# A nanobody against AF_0307, variant by variant

The target is the uncharacterized protein AF_0307 from Archaeoglobus fulgidus: GSAVDYILEKNFGDRFVKKEFKLWPYYENIKEVIKWIENESDAVAFSSHTARLFDSTLLERRGIKIIPIIFVRHPIIRIHSAYHYERKQVDIFRPGPVIARNTDFKGYVEIRLAIPRQEFNVSNFHVFRLADMLHGEKNMKPLEKALIALKRLPFIGLVEEFEKSMTKLEETVREYFPEFKASVIRTNVQFSPDMPLEERLKIIKNEVGKDFYKKLMEINEEDMVLWEKVVDMYKEGF

The starting nanobody, numbered sequentially like the target: EVQLLESGGGEVQPGGSLRLSCAASGFTFSDYGISWYRQAPGKQREWVSVISTGGSTYYAESVKGRFTISRDNAKNTLYLQMSSLRAEDTAVYYCAKLAFTKGKTTWDYWGQGTLVTVKP

This is the structural model for those sequences.
């Protein structure tokens, strides 16, 4: 998210680059992402909303170590936050911003579910993202792929435990960049809401209605499993 | 039992107009978003348009500006007003109700479809 981009920019300056890619097909996406990483020889930090995850051994055999920085968040909160973020975008070409500006949250979900290849934006987003690490495993279910990916990742963040996540990110990145500081964001934080997760969910539930909320939870069931796993990891102090 | 019944298809000249209807029963129509899809001979089914429960609409680029989706919740009916029809609009048109299923397309095609043929 934007907080991580801010941290990377502060630490790496001109060695931090951003780019967006066409999401489909998968193999064209990762081809372009790998090309981007290899061609940006002066860069050390890369940010993209549309780069898909791949098995890091593809680049490690070429001498490039990859540390994916991936955060998970309660799936309903993520979708609601994405809707509000996209409503503020002035983009007139991408479906997300266009849809978000022209509907309420319930309608945003409904419309994205109707459009082919858009449903992952509102259904099991994190499982979809992480399962890409094992994209070639055709006989394995998405949640299984995502849970294996979770075990293999050198870092996974939890938005609900942001401070702990920043500490863990520092530990992970400092192995390679000893002066890396994620604490910079904490000195510049302008907002720190204390609203409990349950209260935030209740507001969303009231916004869309009980029946729709139940259905929204059902199509995000795998993300709930993944999220709860990460929550447990953060409770155990890993 | 959810039922969706499409009607209003037929033959039309290029540039002509047709209005498709989708009569719904077996569920509370006003509680669901509804979509139109189409399948041309030898082609994969493609999404055409959607209308949310709140009345917000969105269209595929190929039909934007020519097609208008609407709903009448009192009559449990979805409509697709098609104008400026082209040969590439020739297809069987289906309506679909939003259905919530895990990790799959959440729109179900419940009707038999209605054929639209735009004459050469």
């Amino acid at each position: 998210g934007s907080a991580v981009d801010y941290i990377l920019e502060k630490n790496f300056g001109d060695r931090f680059v951003k780019k967006e890619f066409k999401l489909w097909p998968y193999y064209e996406n990762i081809k372009e992402v790998i090309k981007w990483i290899e061609n940006e020889s002066d860069a050390v930090a890369f940010s993209s909303h549309t780069a898909r995850l791949f098995d890091s051994t593809l680049l490690e055999r070429r001498g490039i170590k990859i540390i994916p920085i991936i955060f998970v968040r309660h799936p309903i909160i993520r979708i609601h936050s994405a809707y509000h973020y996209e409503r503020k975008q002035v983009d007139i070409f991408r479906p997300g911003p266009v849809i978000a500006r022209n509907t309420d949250f319930k309608g945003y979900v409904e419309i994205r579910l109707a459009i082919p290849r858009q449903e992952f934006n509102v259904s099991n987003f994190h499982v979809f993202r992480l399962a890409d690490m094992l994209h070639g495993e055709k006989n394995m279910k998405p949640l299984e792929k995502a849970l294996i990916a979770l075990k293999r990742l050198p870092f996974i963040g939890l938005v609900e435990e942001f401070e702990k996540s920043m500490t863990k990110l520092e530990e992970t990145v400092r192995e390679y960049f000893p002066e890396f500081k994620a604490s910079v964001i904490r000195t510049n934080v302008q907002f720190s809401p204390d609203m409990p997760l349950e209260e935030r969910l209740k507001i969303i539930k009231n916004e869309v209605g009980k029946d729709f909320y139940k259905k929204l939870m059902e199509i995000n069931e795998e993300d709930m499993v993944l999220w709860e796993k990460v929550v447990d990891m953060y409770k155990e102090g890993f | 039992e959810v039922q969706l019944l499409e009607s209003g298809g037929g033959e039309v000249q290029p540039g002509g107009s047709l209005r498709l209807s989708c009569a719904a029963s077996g569920f509370t129509f006003s509680d669901y978003g509804i979509s139109w899809y189409r399948q041309a001979p030898g082609k994969q089914r493609e999404w055409v348009s959607v209308i949310s429960t709140g009345g917000s609409t969105y269209y595929a680029e190929s039909v934007k500006g020519r097609f208008t989706i609407s709903r009448d919740n009192a009559k449990n009916t979805l409509y697709l007003q098609m104008s400026s029809l082209r040969a590439e609009d020739t297809a069987v048109y289906y309506c679909a109700k939003l259905a919530f299923t895990k990790g799959k397309t959440t729109w179900d095609y419940w009707g038999q479809g209605t054929l639209v043929t735009v004459k050469p």

All structures here are computed, and each outcome comes from comparing predicted interfaces, not from measurement.

## CDR2 along the target's helices

The first variant is Thr53→Val. The binder's Thr53 rests against target Lys106 and Glu110, hydrogen bonding to the glutamate through both backbone and hydroxyl. Predicted affinity falls far below that of the start, which remains the working design. No reliable pose emerges. Valine puts a methyl where the hydroxyl was, probably a poor neighbor for a carboxylate.

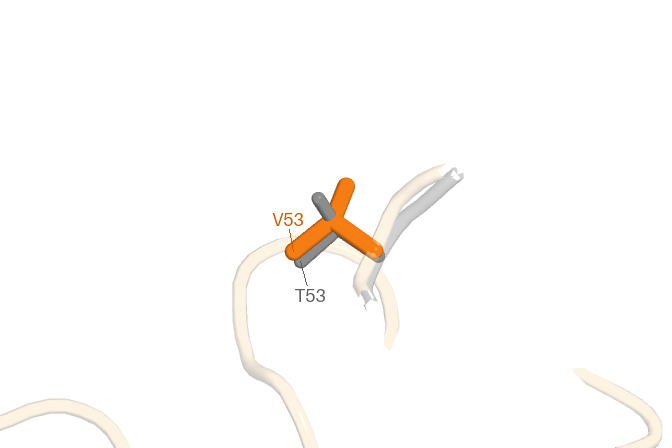
Thr53→Val, with the old binder overlaid on the new pose; close-ups show old side chains in gray, new ones in orange and any target residues in blue. Dashes in these pictures mark polar contacts in a single prediction; a bond that most other predictions lack is treated as absent in the text.

Tyr58→Phe removes the hydroxyl from a ring lying on target Ile99, Ile111 and Ile115. The prediction is essentially unchanged binding, so tyrosine stays. Phenylalanine keeps those isoleucines and adds target Val98, though binder Lys102 loses its salt bridge to target Glu221. The ring seems to matter more than its hydroxyl.

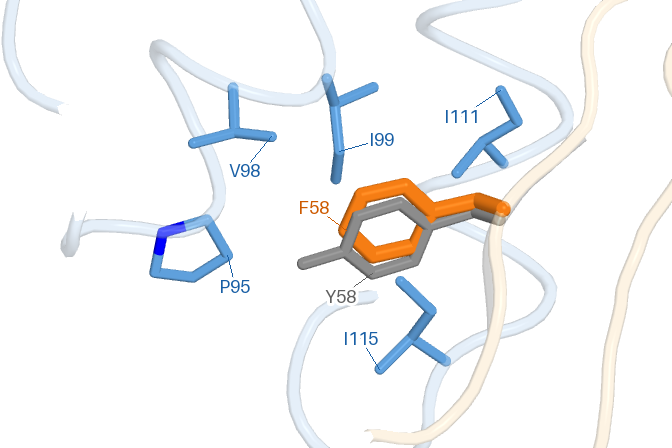
Tyr58→Phe with target Pro95, Val98, Ile99, Ile111 and Ile115.

Thr53→Ala trims the side chain that meets target Lys106 and Glu110 to a methyl. With it, the binder is expected to grip about as well, and the working design stands. Only the backbone hydrogen bond to Glu110 survives at this position. The hydroxyl is apparently dispensable, which suggests that valine's trouble is nonpolar bulk.

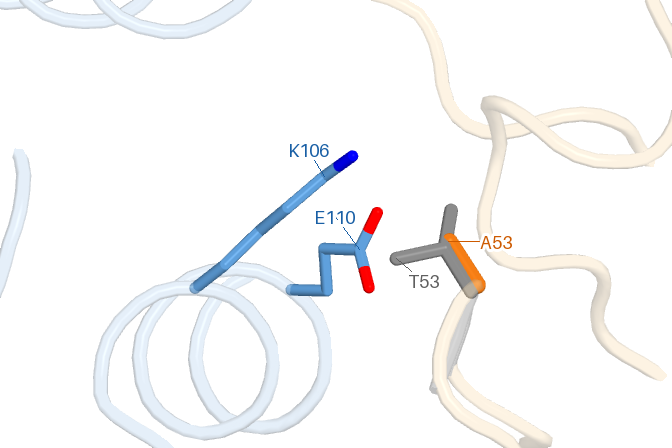
Thr53→Ala with target Lys106 and Glu110.

Thr53→Ser drops the methyl but keeps the hydroxyl that bonds to target Glu110. Predicted affinity improves, and this becomes the working design. Ser53 makes both the backbone and side-chain bonds, while binder Ser52 shifts from target Glu110 to Ile111 and the backbone of binder Asp31 bonds to target Lys106. Serine plausibly combines alanine's easy fit with threonine's polar contact.

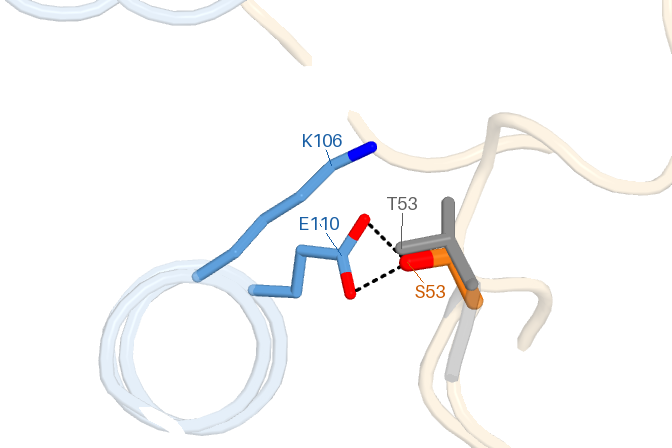
Thr53→Ser with target Lys106 and Glu110.

## CDR1 and its neighboring loops

The next variant pairs Gly33→Glu with Tyr58→Trp. The glycine's backbone bonds to target Glu110, and the tyrosine covers target Pro95 and the isoleucine patch. Modelled binding drops sharply, and neither mutation is kept. There is no dependable pose to inspect. A carboxylate beside Glu110 could be repelled, or the indole could be too large; the pair does not separate these.

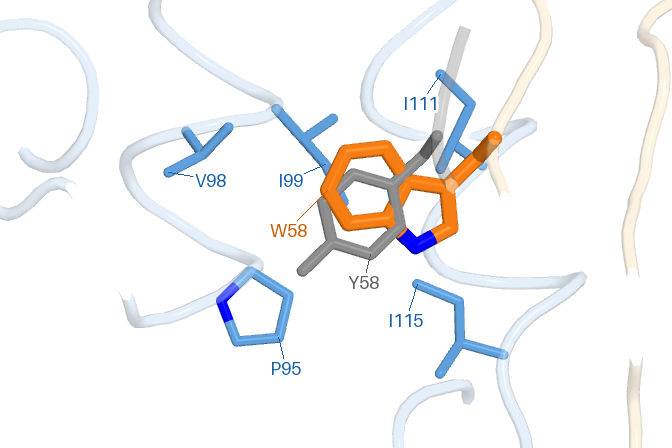
Tyr58→Trp with target Pro95, Val98, Ile99, Ile111 and Ile115.

Tyr32→Glu comes with Lys102→Leu in CDR3. The tyrosine hydrogen bonds to target Lys215, while the lysine has no persistent partner in the working design. With both mutations, the predicted grip is weaker, so they are set aside. Glu32 forms a salt bridge with Lys215 and Leu102 grazes target Glu218 and Glu221, but binder Gly33 loses its bond to target Glu110. The new ion pair may not repay that loss and the cost of shedding water.

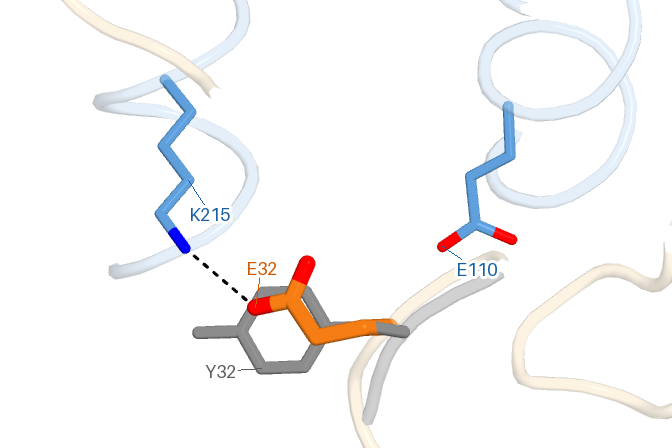
Tyr32→Glu with target Glu110 and Lys215.

Gly33→Ser and Leu98→Tyr enlarge the glycine bonded to target Glu110 and a CDR3 leucine touching target Glu110 and Leu113. Computed affinity rises, and both join the working design. Ser33 now leans against Glu110 in place of the backbone bond, Tyr98 keeps Leu113, and binder Ser52 regains Glu110. Hydrogen bonds to target Lys106 and Thr103 disappear, so closer shape matching may be responsible, though neither mutation can be credited alone.

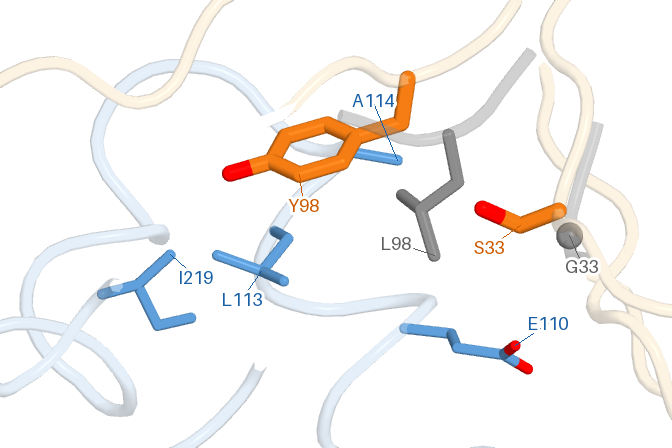
Leu98→Tyr and Gly33→Ser with target Glu110, Leu113, Ala114 and Ile219.

## The CDR3 aromatics

Phe100→Tyr and Trp107→Tyr alter two rings, the first lying on target Lys215 and Ile219, the second on target Ala114. Predicted binding hardly moves, and neither is adopted. Tyr100 also reaches target Leu113 and Phe212, and Tyr107 bonds to the Ala114 backbone. Binder Ser56 loses its bond to target Asn102, perhaps offsetting the gains.

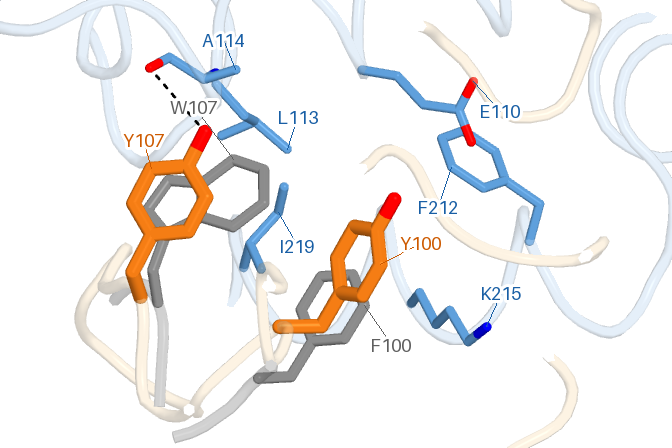
Phe100→Tyr and Trp107→Tyr with target Leu113, Ala114, Phe212, Lys215 and Ile219.

Tyr98→Met and Trp107→Leu put aliphatic chains where rings touch target Leu113 and Ala114, respectively. The binder is modelled to hold on about equally well, so the working design is unchanged. Met98 still meets Leu113, Leu107 has no lasting contact, and the backbone of binder Gly103 bonds to target Asn124 and Glu221. Neither ring appears essential.

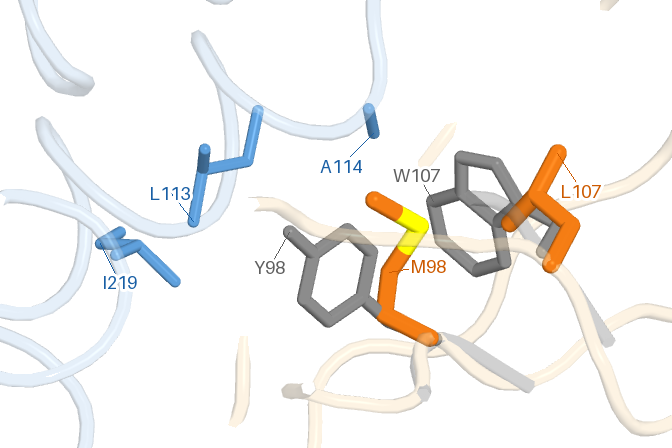
Tyr98→Met and Trp107→Leu with target Leu113, Ala114 and Ile219.

Phe100→Glu and Trp107→Phe replace the ring on target Lys215 and Ile219 with an acid and shrink the one on target Ala114. Expected affinity declines steeply, and the pair is dropped. The binder cannot be placed with confidence. Since position 107 has tolerated other residues, a charge against the target's nonpolar Ile219 is the likelier cause, although this variant does not isolate it.

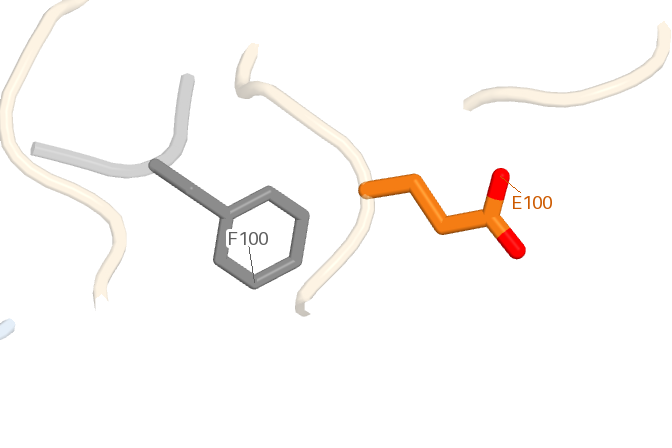
Phe100→Glu, with the old binder overlaid on the new pose.

## CDR2 and the adjoining strands

Ser56→Tyr is paired with Trp107→Phe. The serine touches target Thr103 and bonds to the backbone of target Asn102, while the tryptophan sits on target Ala114. The prediction is stronger binding, and both are carried forward. Tyr56 spreads across target Asn102, Thr103, Asp104 and Gly107, bonding to the Asp104 backbone. Phe107 finds no steady partner, and binder Tyr32 and Ser33 let go of target Lys215 and Glu110. A flat ring suits the exposed backbone around a glycine, so the contacts point toward Tyr56, but it is not tested alone.

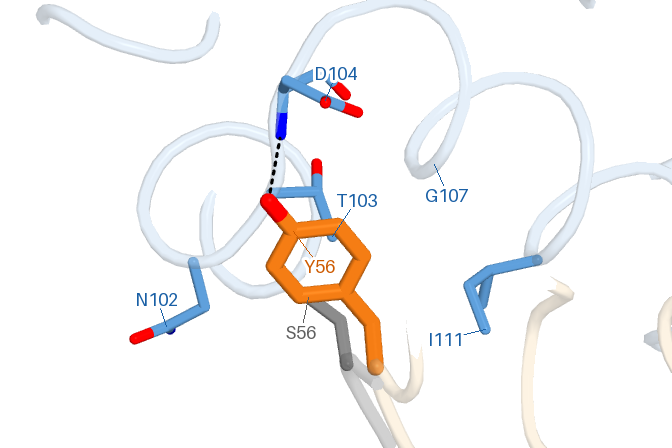
Ser56→Tyr with target Asn102, Thr103, Asp104, Gly107 and Ile111.

Ser52→Arg lengthens a small side chain tucked against target Glu110 and Ile111. With arginine, the computed grip is far weaker, and serine stays. No convincing pose is found. Despite the nearby negative charge, there is probably no room for so long a residue.

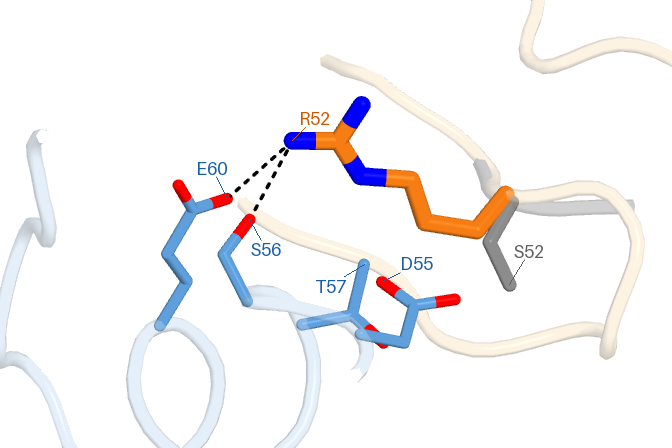
Ser52→Arg, with the old binder overlaid on the new pose, beside target Asp55, Ser56, Thr57 and Glu60.

Ser35→Trp and Val50→Phe add rings where the serine just brushes target Ala114 and the valine contacts target Ile111 and Ala114. Predicted affinity ends up far below the working design's, and neither is retained. Without a trustworthy pose, the cause is uncertain, but either ring could prop the binder off the target helix.

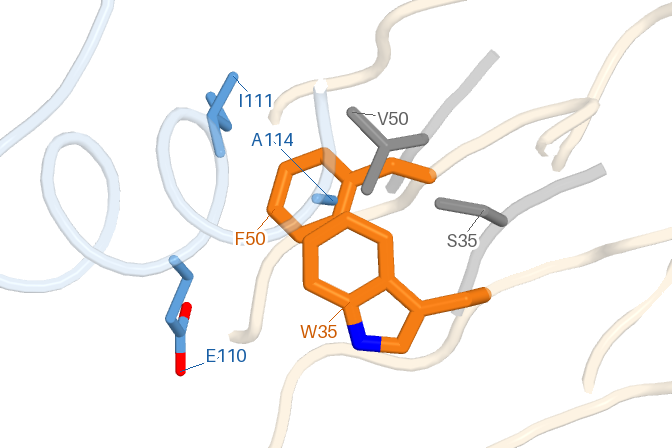
Val50→Phe and Ser35→Trp with target Glu110, Ile111 and Ala114.

## The tip of CDR3

Lys104→Ser shortens a binder residue with no consistent target contact. Modelled binding is about the same, so lysine remains. Ser104 only skims target Ile219, and binder Lys102 no longer packs against target Glu221. Position 104 probably faces mostly solvent.

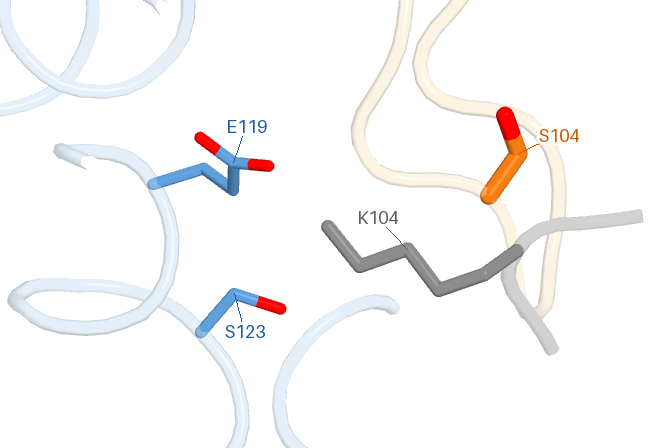
Lys104→Ser with target Glu119 and Ser123.

## The whole interface

The best design carries Gly33→Ser, Thr53→Ser, Ser56→Tyr, Leu98→Tyr and Trp107→Phe, and is predicted to bind far better than the start.

Its sequence: EVQLLESGGGEVQPGGSLRLSCAASGFTFSDYSISWYRQAPGKQREWVSVISSGGYTYYAESVKGRFTISRDNAKNTLYLQMSSLRAEDTAVYYCAKYAFTKGKTTFDYWGQGTLVTVKP

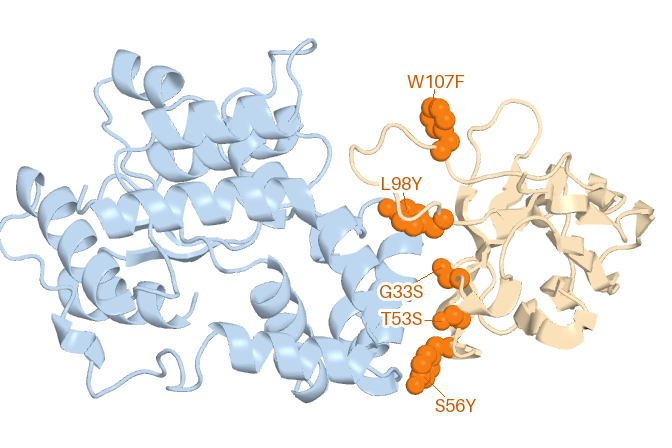
The final complex, with the target pale blue, the binder pale orange and side chains that differ from the start as orange spheres.

The predictions favor a binder with small residues facing target Glu110, Ile111 and Ala114. Binder Val50 and Ser52 fit closely there, and Ser53 offers Glu110 hydrogen bonds with little bulk.

Around that center they favor aromatic rings: binder Tyr56 over the target's Asn102 to Gly107 stretch, Tyr58 on the isoleucine patch, Trp47 on target Ile115 and Pro116, and Phe100 against target Leu113, Phe212, Lys215 and Ile219. Binder Tyr98, favored together with Ser33, covers Leu113, and binder Lys102 pairs with target Glu221. Binder positions 104 and 107 look permissive.

The predictions argue against valine at binder position 53 and arginine at 52. On the less certain evidence of paired mutations, they also discourage large rings at 35 and 50, tryptophan at 58, leucine at 102, and glutamate at 32, 33 or 100.